The target is a bacterial protein that contains a helix-turn-helix domain. The site addressed here is formed mainly by two helical stretches and the loop that follows the first.

Target sequence: MSGTLVTVEQAAEQLKLHPKTVIRYIRQGRLPATRIGKAYRIERARLDEFAGVTSGHTDAGRAVRTTCIVDIPHTTREDAARITTVLNAAAMTGDAATSPLQIDTAFDPLAGSLKVVLIGSPSDAARLLDMLHLLLDSRP

Starting design, a 68-residue minibinder: SRDMLRRKIDFLRQYNPDLADQLQEAIDNGASAREIAQILEDNRDEWAGKGMADAIAQEFKRALALMN

Co-folded model of the target and the binder:
Amino acid sequence: MSGTLVTVEQAAEQLKLHPKTVIRYIRQGRLPATRIGKAYRIERARLDEFAGVTSGHTDAGRAVRTTCIVDIPHTTREDAARITTVLNAAAMTGDAATSPLQIDTAFDPLAGSLKVVLIGSPSDAARLLDMLHLLLDSRP
Amino acid sequence: SRDMLRRKIDFLRQYNPDLADQLQEAIDNGASAREIAQILEDNRDEWAGKGMADAIAQEFKRALALMN
């Protein structure tokens, strides 16, 4: 009853790619499609899965990556856990062209300090540092 | 404190201006912390799983919980 198949043009519009690029992905086996006559049909479920994978699979060899190391003194174990949880939530993104953002935290209970390592695009790193600043400013 | 909430609303406005305006209006109209928290939960689909909006919403909820 419902139309669950889309054309190459519709897929290209959804992915914000040229139709020629979508055809190349189909020929490479990266986007499953069925050929019906002279045209390709793509299941919407396969297209949605591909859009999610493409979001995490960018042209990584050409992207600028920033590594930030933040040392935060005077951090309780409770605050360290909270900061970690919030930063991970902030790192979730739906943008297809963005390189993956990586966050690692390490709490040192003897020193009472938290080390945060951020790796990502300059704009993603800036967003997370801005969020971190908000979190730290909320600690009177 | 009310300054802490305002700063979080200003930050949220960068990522979800409609929700930020709704929360600010509630605060301006004298809504309780519970009422403001309910607005945030009623609009969960506007922030949950959406990166910065989710992170700010979590902190906003925490700030409200620390108030009466």

All structures and binding effects here are model predictions, and experiments might show something different.

One target helix presents Arg82, Thr85, Val86, Ala89 and Ala90, with Met92 in the loop beyond. The other offers the nonpolar Met131, Leu134 and Leu135, flanked by Arg127 and Asp130 at one end and Asp137 and Ser138 at the other.

The binder meets this surface with helices 1 and 4. From helix 1, Met4 rests against target Ser138, Arg7 forms a salt bridge with Asp137, Lys8 hydrogen-bonds to Ser138, and Phe11 lies over the area around Met131. Helix 4 contributes Met52, Ala55, Glu59 and Arg62. Each mutant is made from the running best and compared with it, beginning with the starting design.

## Mutant 1: M52Q/Q58I

M52Q/Q58I is predicted to be harmful. In the running best, binder Met52 lies against target Ala90, Arg127 and Met131, while Gln58 only grazes Thr85, Val86 and Ala89. The mutant cannot be placed reliably on the target. A polar amide may suit the surroundings of Met52 poorly, but either change could be responsible, and neither is kept.

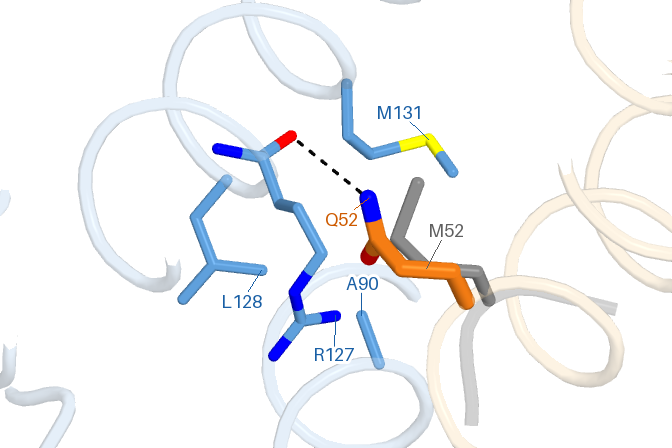
M52Q with the old side chain in gray, the new one in orange, and target Ala90, Arg127, Leu128 and Met131 in blue. In every panel, a dashed line is a polar contact in that particular model; the description keeps to bonds found in a majority of the models.

## Mutant 2: R62E

With R62E, the binder is predicted to bind more weakly. Arg62 on helix 4 rests against target Arg82, putting like charges close together, so a negative glutamate looks attractive on paper. Yet no dependable binding mode emerges. Arginines can stack their flat guanidinium groups, and such packing may matter more here than the repulsion. Arg62 stays.

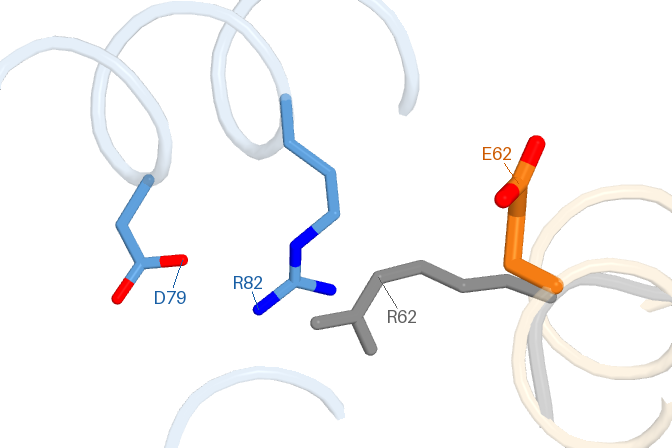
R62E laid onto the earlier pose, with target Asp79 and Arg82.

## Mutant 3: F11Y

F11Y is predicted to be harmful. The binder's Phe11 ring sits on target Asp130, Met131 and Leu134, whereas the tyrosine version has no clear position on the target. Tyrosine adds only a hydroxyl, which suggests that this spot lacks either the room for it or a suitable hydrogen-bond partner. Phenylalanine is retained.

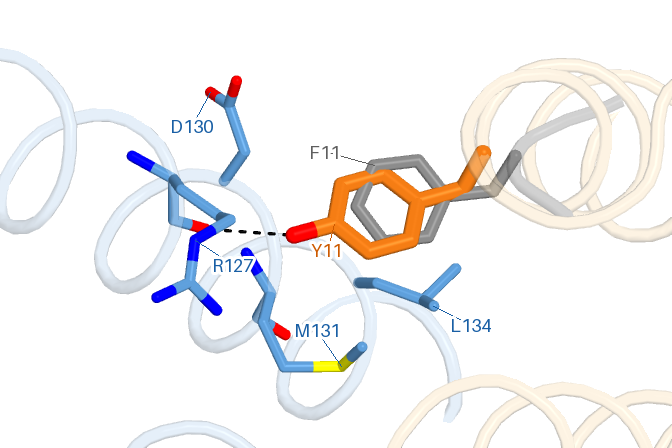
F11Y beside target Arg127, Asp130, Met131 and Leu134.

## Mutant 4: A55V/R62V

The A55V/R62V mutant is predicted to bind more weakly and is set aside. Binder Ala55 fits against target Ala90 and Met131, and Arg62 against Arg82; after the changes, the arrangement is uncertain. A branched valine could crowd the close approach at position 55 or be too short to replace arginine at 62. This mutant cannot separate those effects.

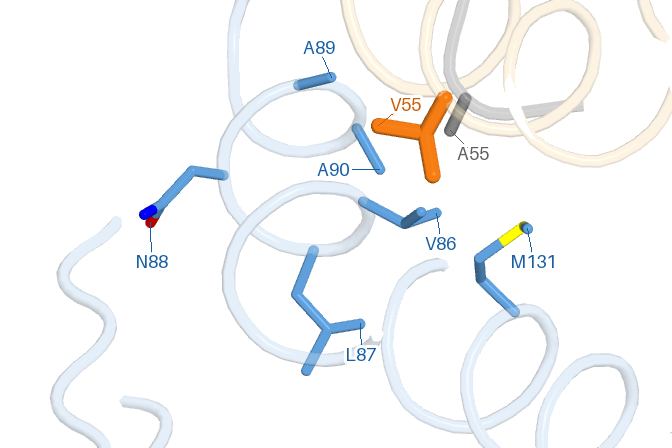
A55V superimposed on the earlier pose, among target residues including Val86, Ala89, Ala90 and Met131.

## Mutant 5: I36M

I36M is predicted to be harmless, leaving binding about the same. Position 36 is on binder helix 3, where neither isoleucine nor methionine makes a lasting contact with the target. Elsewhere, binder Tyr15 comes to rest on target Arg127, with no evident benefit. The running best keeps Ile36.

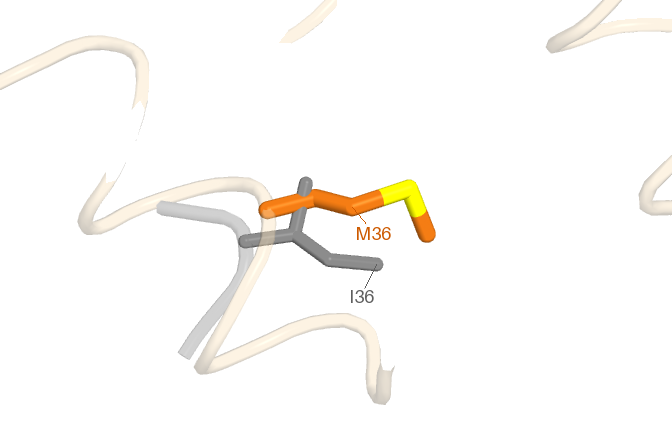
I36M, with no target residue near enough to be drawn.

## Mutant 6: G51I

The change G51I is predicted to be harmful. Gly51 lies in a binder loop that brushes target Ala89, Ala90 and Met92, and with isoleucine there the complex is poorly defined. Glycine permits close approaches and unusual backbone angles, either of which a bulky, branched residue might prevent. The glycine remains.

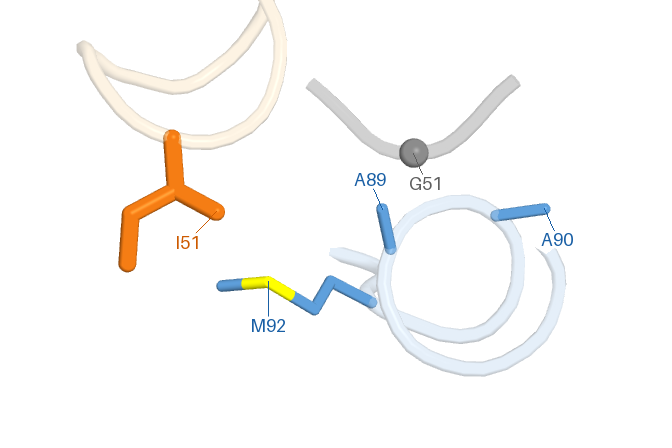
G51I overlaid on the earlier pose, near target Ala89, Ala90 and Met92.

## Mutant 7: I56V

With I56V, the binder is predicted to bind about as tightly as before. Ile56 on helix 4 makes glancing contact with target Met131, and valine similarly skims Met131 and Leu134. Both side chains are branched and nonpolar, so losing one carbon appears tolerable. The starting design remains the running best.

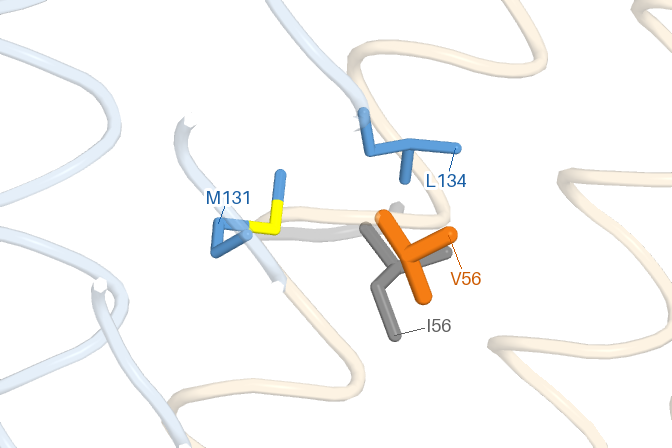
I56V next to target Met131 and Leu134.

## Mutant 8: Q58M

Q58M is predicted to be helpful. Where the glutamine on binder helix 4 only grazes target Thr85, Val86 and Ala89, methionine settles onto Val86 and Ala89. Binder Ala55 also gains contact with Val86. A flexible, nonpolar side chain probably covers this hydrophobic patch better than an amide, which is costly to take out of water. This mutant becomes the running best.

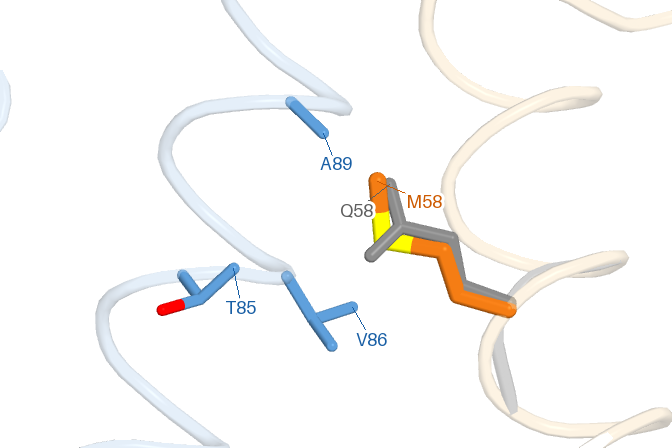
Q58M with target Thr85, Val86 and Ala89, the old binder laid onto the new pose.

## Mutant 9: R7H/A63E

The R7H/A63E mutant is predicted to bind more tightly. The salt bridge from binder Arg7 to target Asp137 is lost, and His7 has no consistent target contact in this mutant. Neither does position 63 on helix 4, as alanine or as glutamate. The contacts do not explain the gain, and neither change can be credited alone. Both are carried forward with Q58M.

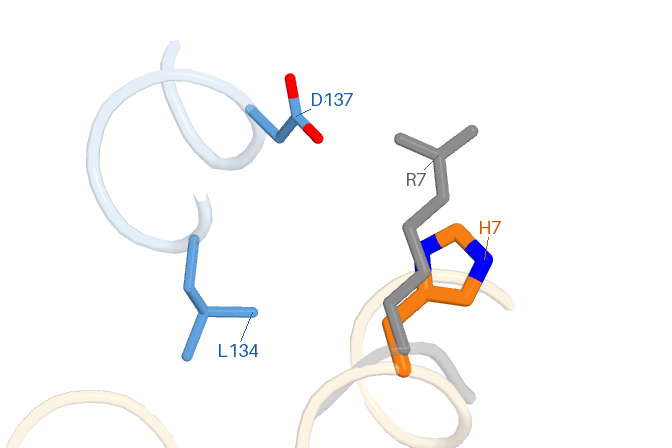
R7H near target Leu134 and Asp137.

## Mutant 10: M58Q

M58Q is predicted to be very harmful. Restoring glutamine removes the binder methionine that covers target Val86 and Ala89, and no convincing complex remains. This agrees with mutant 8 and suggests that nonpolar packing at position 58 still matters with His7 and Glu63 present. Met58 is kept.

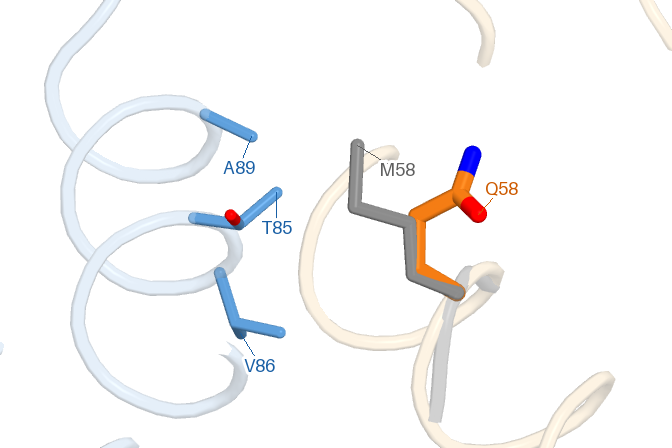
M58Q placed on the earlier pose, beside target Thr85, Val86 and Ala89.

## Mutant 11: F11Q

With F11Q, the binder is predicted to bind far more weakly. The ring lying across target Asp130, Met131 and Leu134 gives way to a flexible polar side chain, and the binder's placement becomes uncertain. Glutamine probably cannot supply the broad hydrophobic face that the methionine and leucine pack against. The change is dropped.

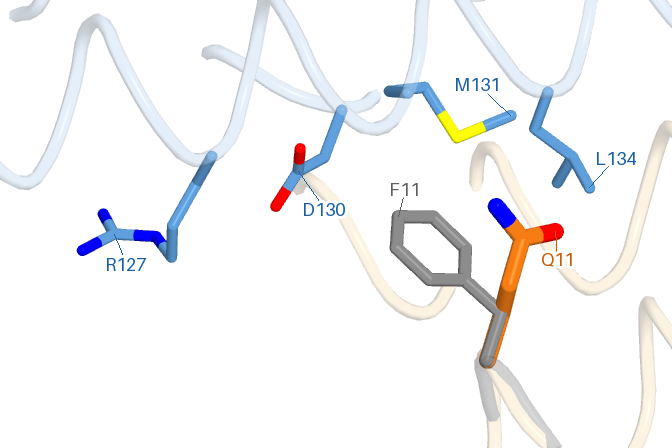
F11Q on the earlier pose, with target Arg127, Asp130, Met131 and Leu134.

## Mutant 12: F11W

F11W is predicted to be very harmful, so binder Phe11 stays. Tryptophan is also aromatic, but it yields no reliable counterpart to the phenylalanine's packing on target Asp130, Met131 and Leu134. Together with the tyrosine and glutamine mutants, this suggests a spot that selects for size and shape as well as nonpolar character.

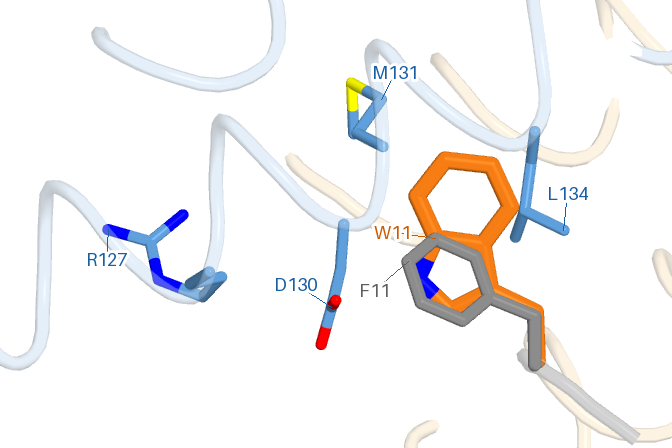
F11W alongside target Arg127, Asp130, Met131 and Leu134.

## Mutant 13: R62V

The single mutant R62V is predicted to bind much more weakly. Valine removes the like-charge pairing of binder Arg62 with target Arg82, but also the long side chain that packs there, and the binder has no settled position. Lost packing, or valine's low preference for helices, may contribute. Arg62 is retained. Since R62V could account for mutant 4 by itself, the effect of A55V remains unknown.

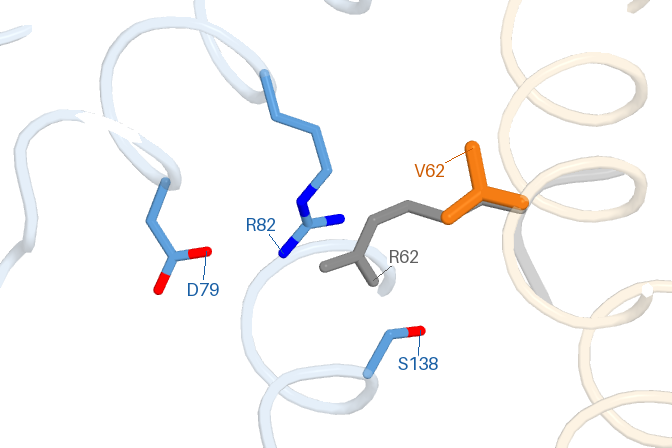
R62V laid onto the earlier pose, near target Asp79, Arg82 and Ser138.

## Mutant 14: I56S/R62Y

Together, the changes in I56S/R62Y are predicted to be very harmful, and both are discarded. In the running best, Ile56 lightly touches target Met131 and Arg62 leans on Arg82; the mutant's contacts cannot be assigned with confidence. Serine removes nonpolar bulk from helix 4, and tyrosine may be a poor substitute for arginine. Either or both could explain the result.

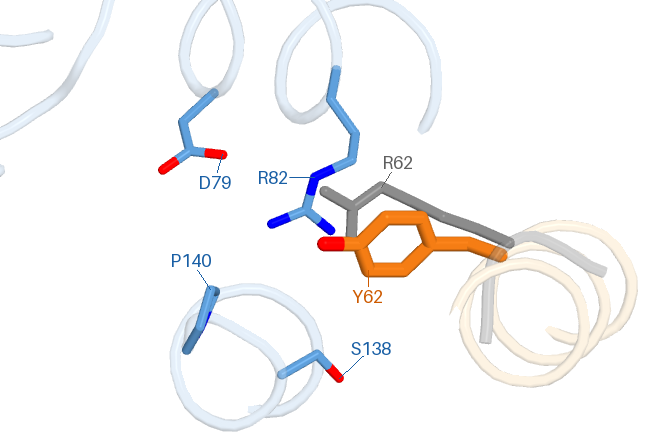
R62Y overlaid on the earlier pose, with target Asp79, Arg82, Ser138 and Pro140.

## Mutant 15: F60I

F60I is predicted to be helpful. Neither residue at this position on binder helix 4 contacts the target consistently, and binder Glu59 even loses its packing on target Val86. The contacts therefore offer no explanation, although an adjustment within the binder's own fold is possible. Ile60 joins His7, Met58 and Glu63 in the running best.

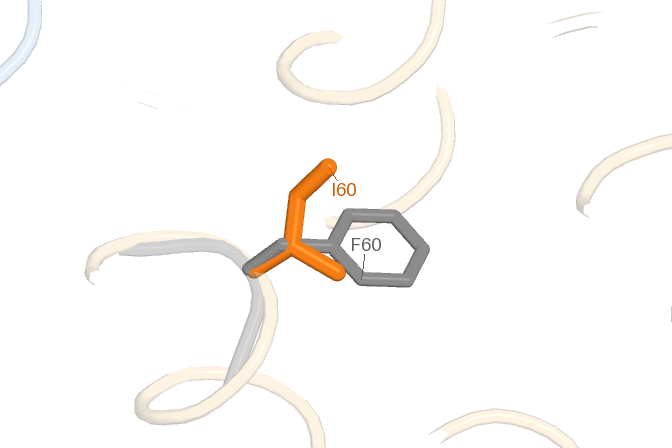
F60I with the old binder laid onto the new pose and no target residue close enough to show.

## Mutant 16: M4V/D21S

The M4V/D21S mutant is predicted to bind more weakly. In the running best, Met4 on helix 1 only skims target Asp137 and Ser138, and valine keeps just a faint contact with Ser138. Position 21 on binder helix 2 has no steady partner on the target before or after. The binder shifts on the site, but these marginal contacts do not reveal which change is responsible. Neither is adopted.

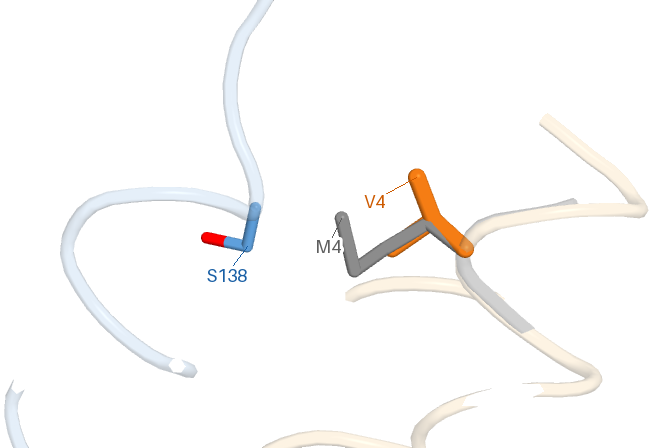
M4V near target Ser138, with the old binder superimposed on the new pose.

## Mutant 17: D21W/E59Y

D21W/E59Y is predicted to be very harmful. Binder Glu59 forms a salt bridge with target Arg82 and lies against Leu135, while Asp21 makes no regular target contact. The mutant has no trustworthy bound arrangement. Trading the charge pair for a bulky neutral ring is a plausible cause, though tryptophan at position 21 may also contribute. The running best is unchanged.

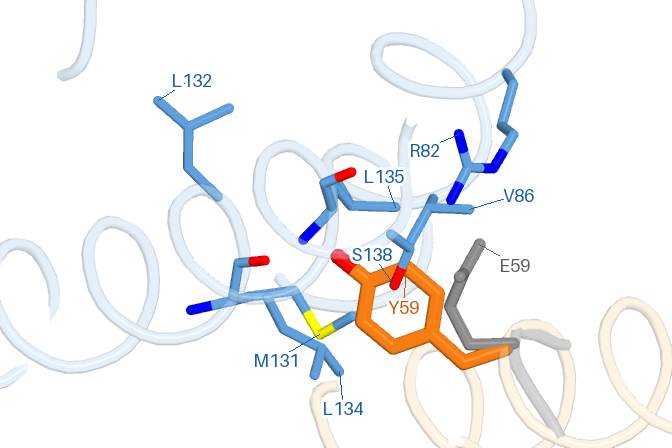
E59Y on the earlier pose, among target residues including Arg82, Val86, Met131 and Leu135.

## Mutant 18: I56E

With I56E, the binder is predicted to bind far more weakly, and the change is not kept. Binder Ile56 only just reaches target Met131, yet glutamate there leaves the complex unresolved. Valine is tolerated at this position while the serine-containing mutant fares badly, so it probably needs a nonpolar side chain, perhaps to support the binder's core beside the interface. Burying a charge there would be costly.

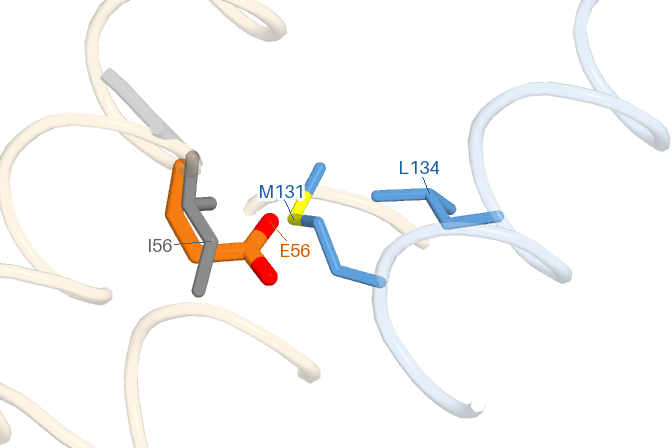
I56E laid onto the earlier pose, beside target Met131 and Leu134.

## The final design

The best design overall is mutant 15, which carries R7H/Q58M/F60I/A63E relative to the start. It is predicted to bind far more tightly than the starting design, and its interface is modelled with confidence.

Final sequence: SRDMLRHKIDFLRQYNPDLADQLQEAIDNGASAREIAQILEDNRDEWAGKGMADAIAMEIKRELALMN

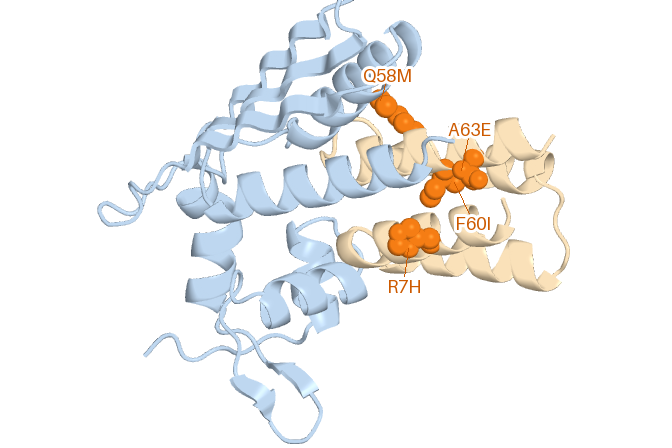
The whole final complex, with the target in pale blue, the binder in pale orange and the side chains that differ from the start as orange spheres.

In this complex, His7 and Lys8 of binder helix 1 both rest on target Leu134, with Lys8 also near the like-charged Arg82. Phe11 covers target Asp130, Met131 and Leu134, and Tyr15 meets Arg127. The backbone of binder Gly51 hydrogen-bonds to that of target Met92.

Along binder helix 4, Met52 lies on target Arg127 and Met131, and Asp54 on Ala89. Ala55 fits against target Val86, Ala90 and Met131, while Met58 spans Thr85, Val86 and Ala89. Binder Glu59 and Arg62 both engage target Arg82, and Glu59 also touches Leu135.

## What this target wants

The predictions favor a binder that covers the nonpolar surface of both target helices with closely fitting side chains. The clearest preferences are phenylalanine at binder position 11, over target Met131 and Leu134, and methionine at 58, over Val86 and Ala89. Beside target Arg82 they favor arginine at 62, despite the like charges. They also favor glycine at 51 in the binder's loop and a nonpolar isoleucine or valine at 56.

Keeping the binder's salt-bridging Glu59, nonpolar Met52 and small Ala55 fits the modelled contacts, though none is tested alone. Ile60 and the pair His7 and Glu63 are favored for reasons the contacts leave unclear.

The changes to avoid, on these predictions, are tyrosine, tryptophan or glutamine at 11, a bulky isoleucine at 51, a negative charge at 56, glutamine at 58, and replacing Arg62 merely to relieve an apparent charge clash.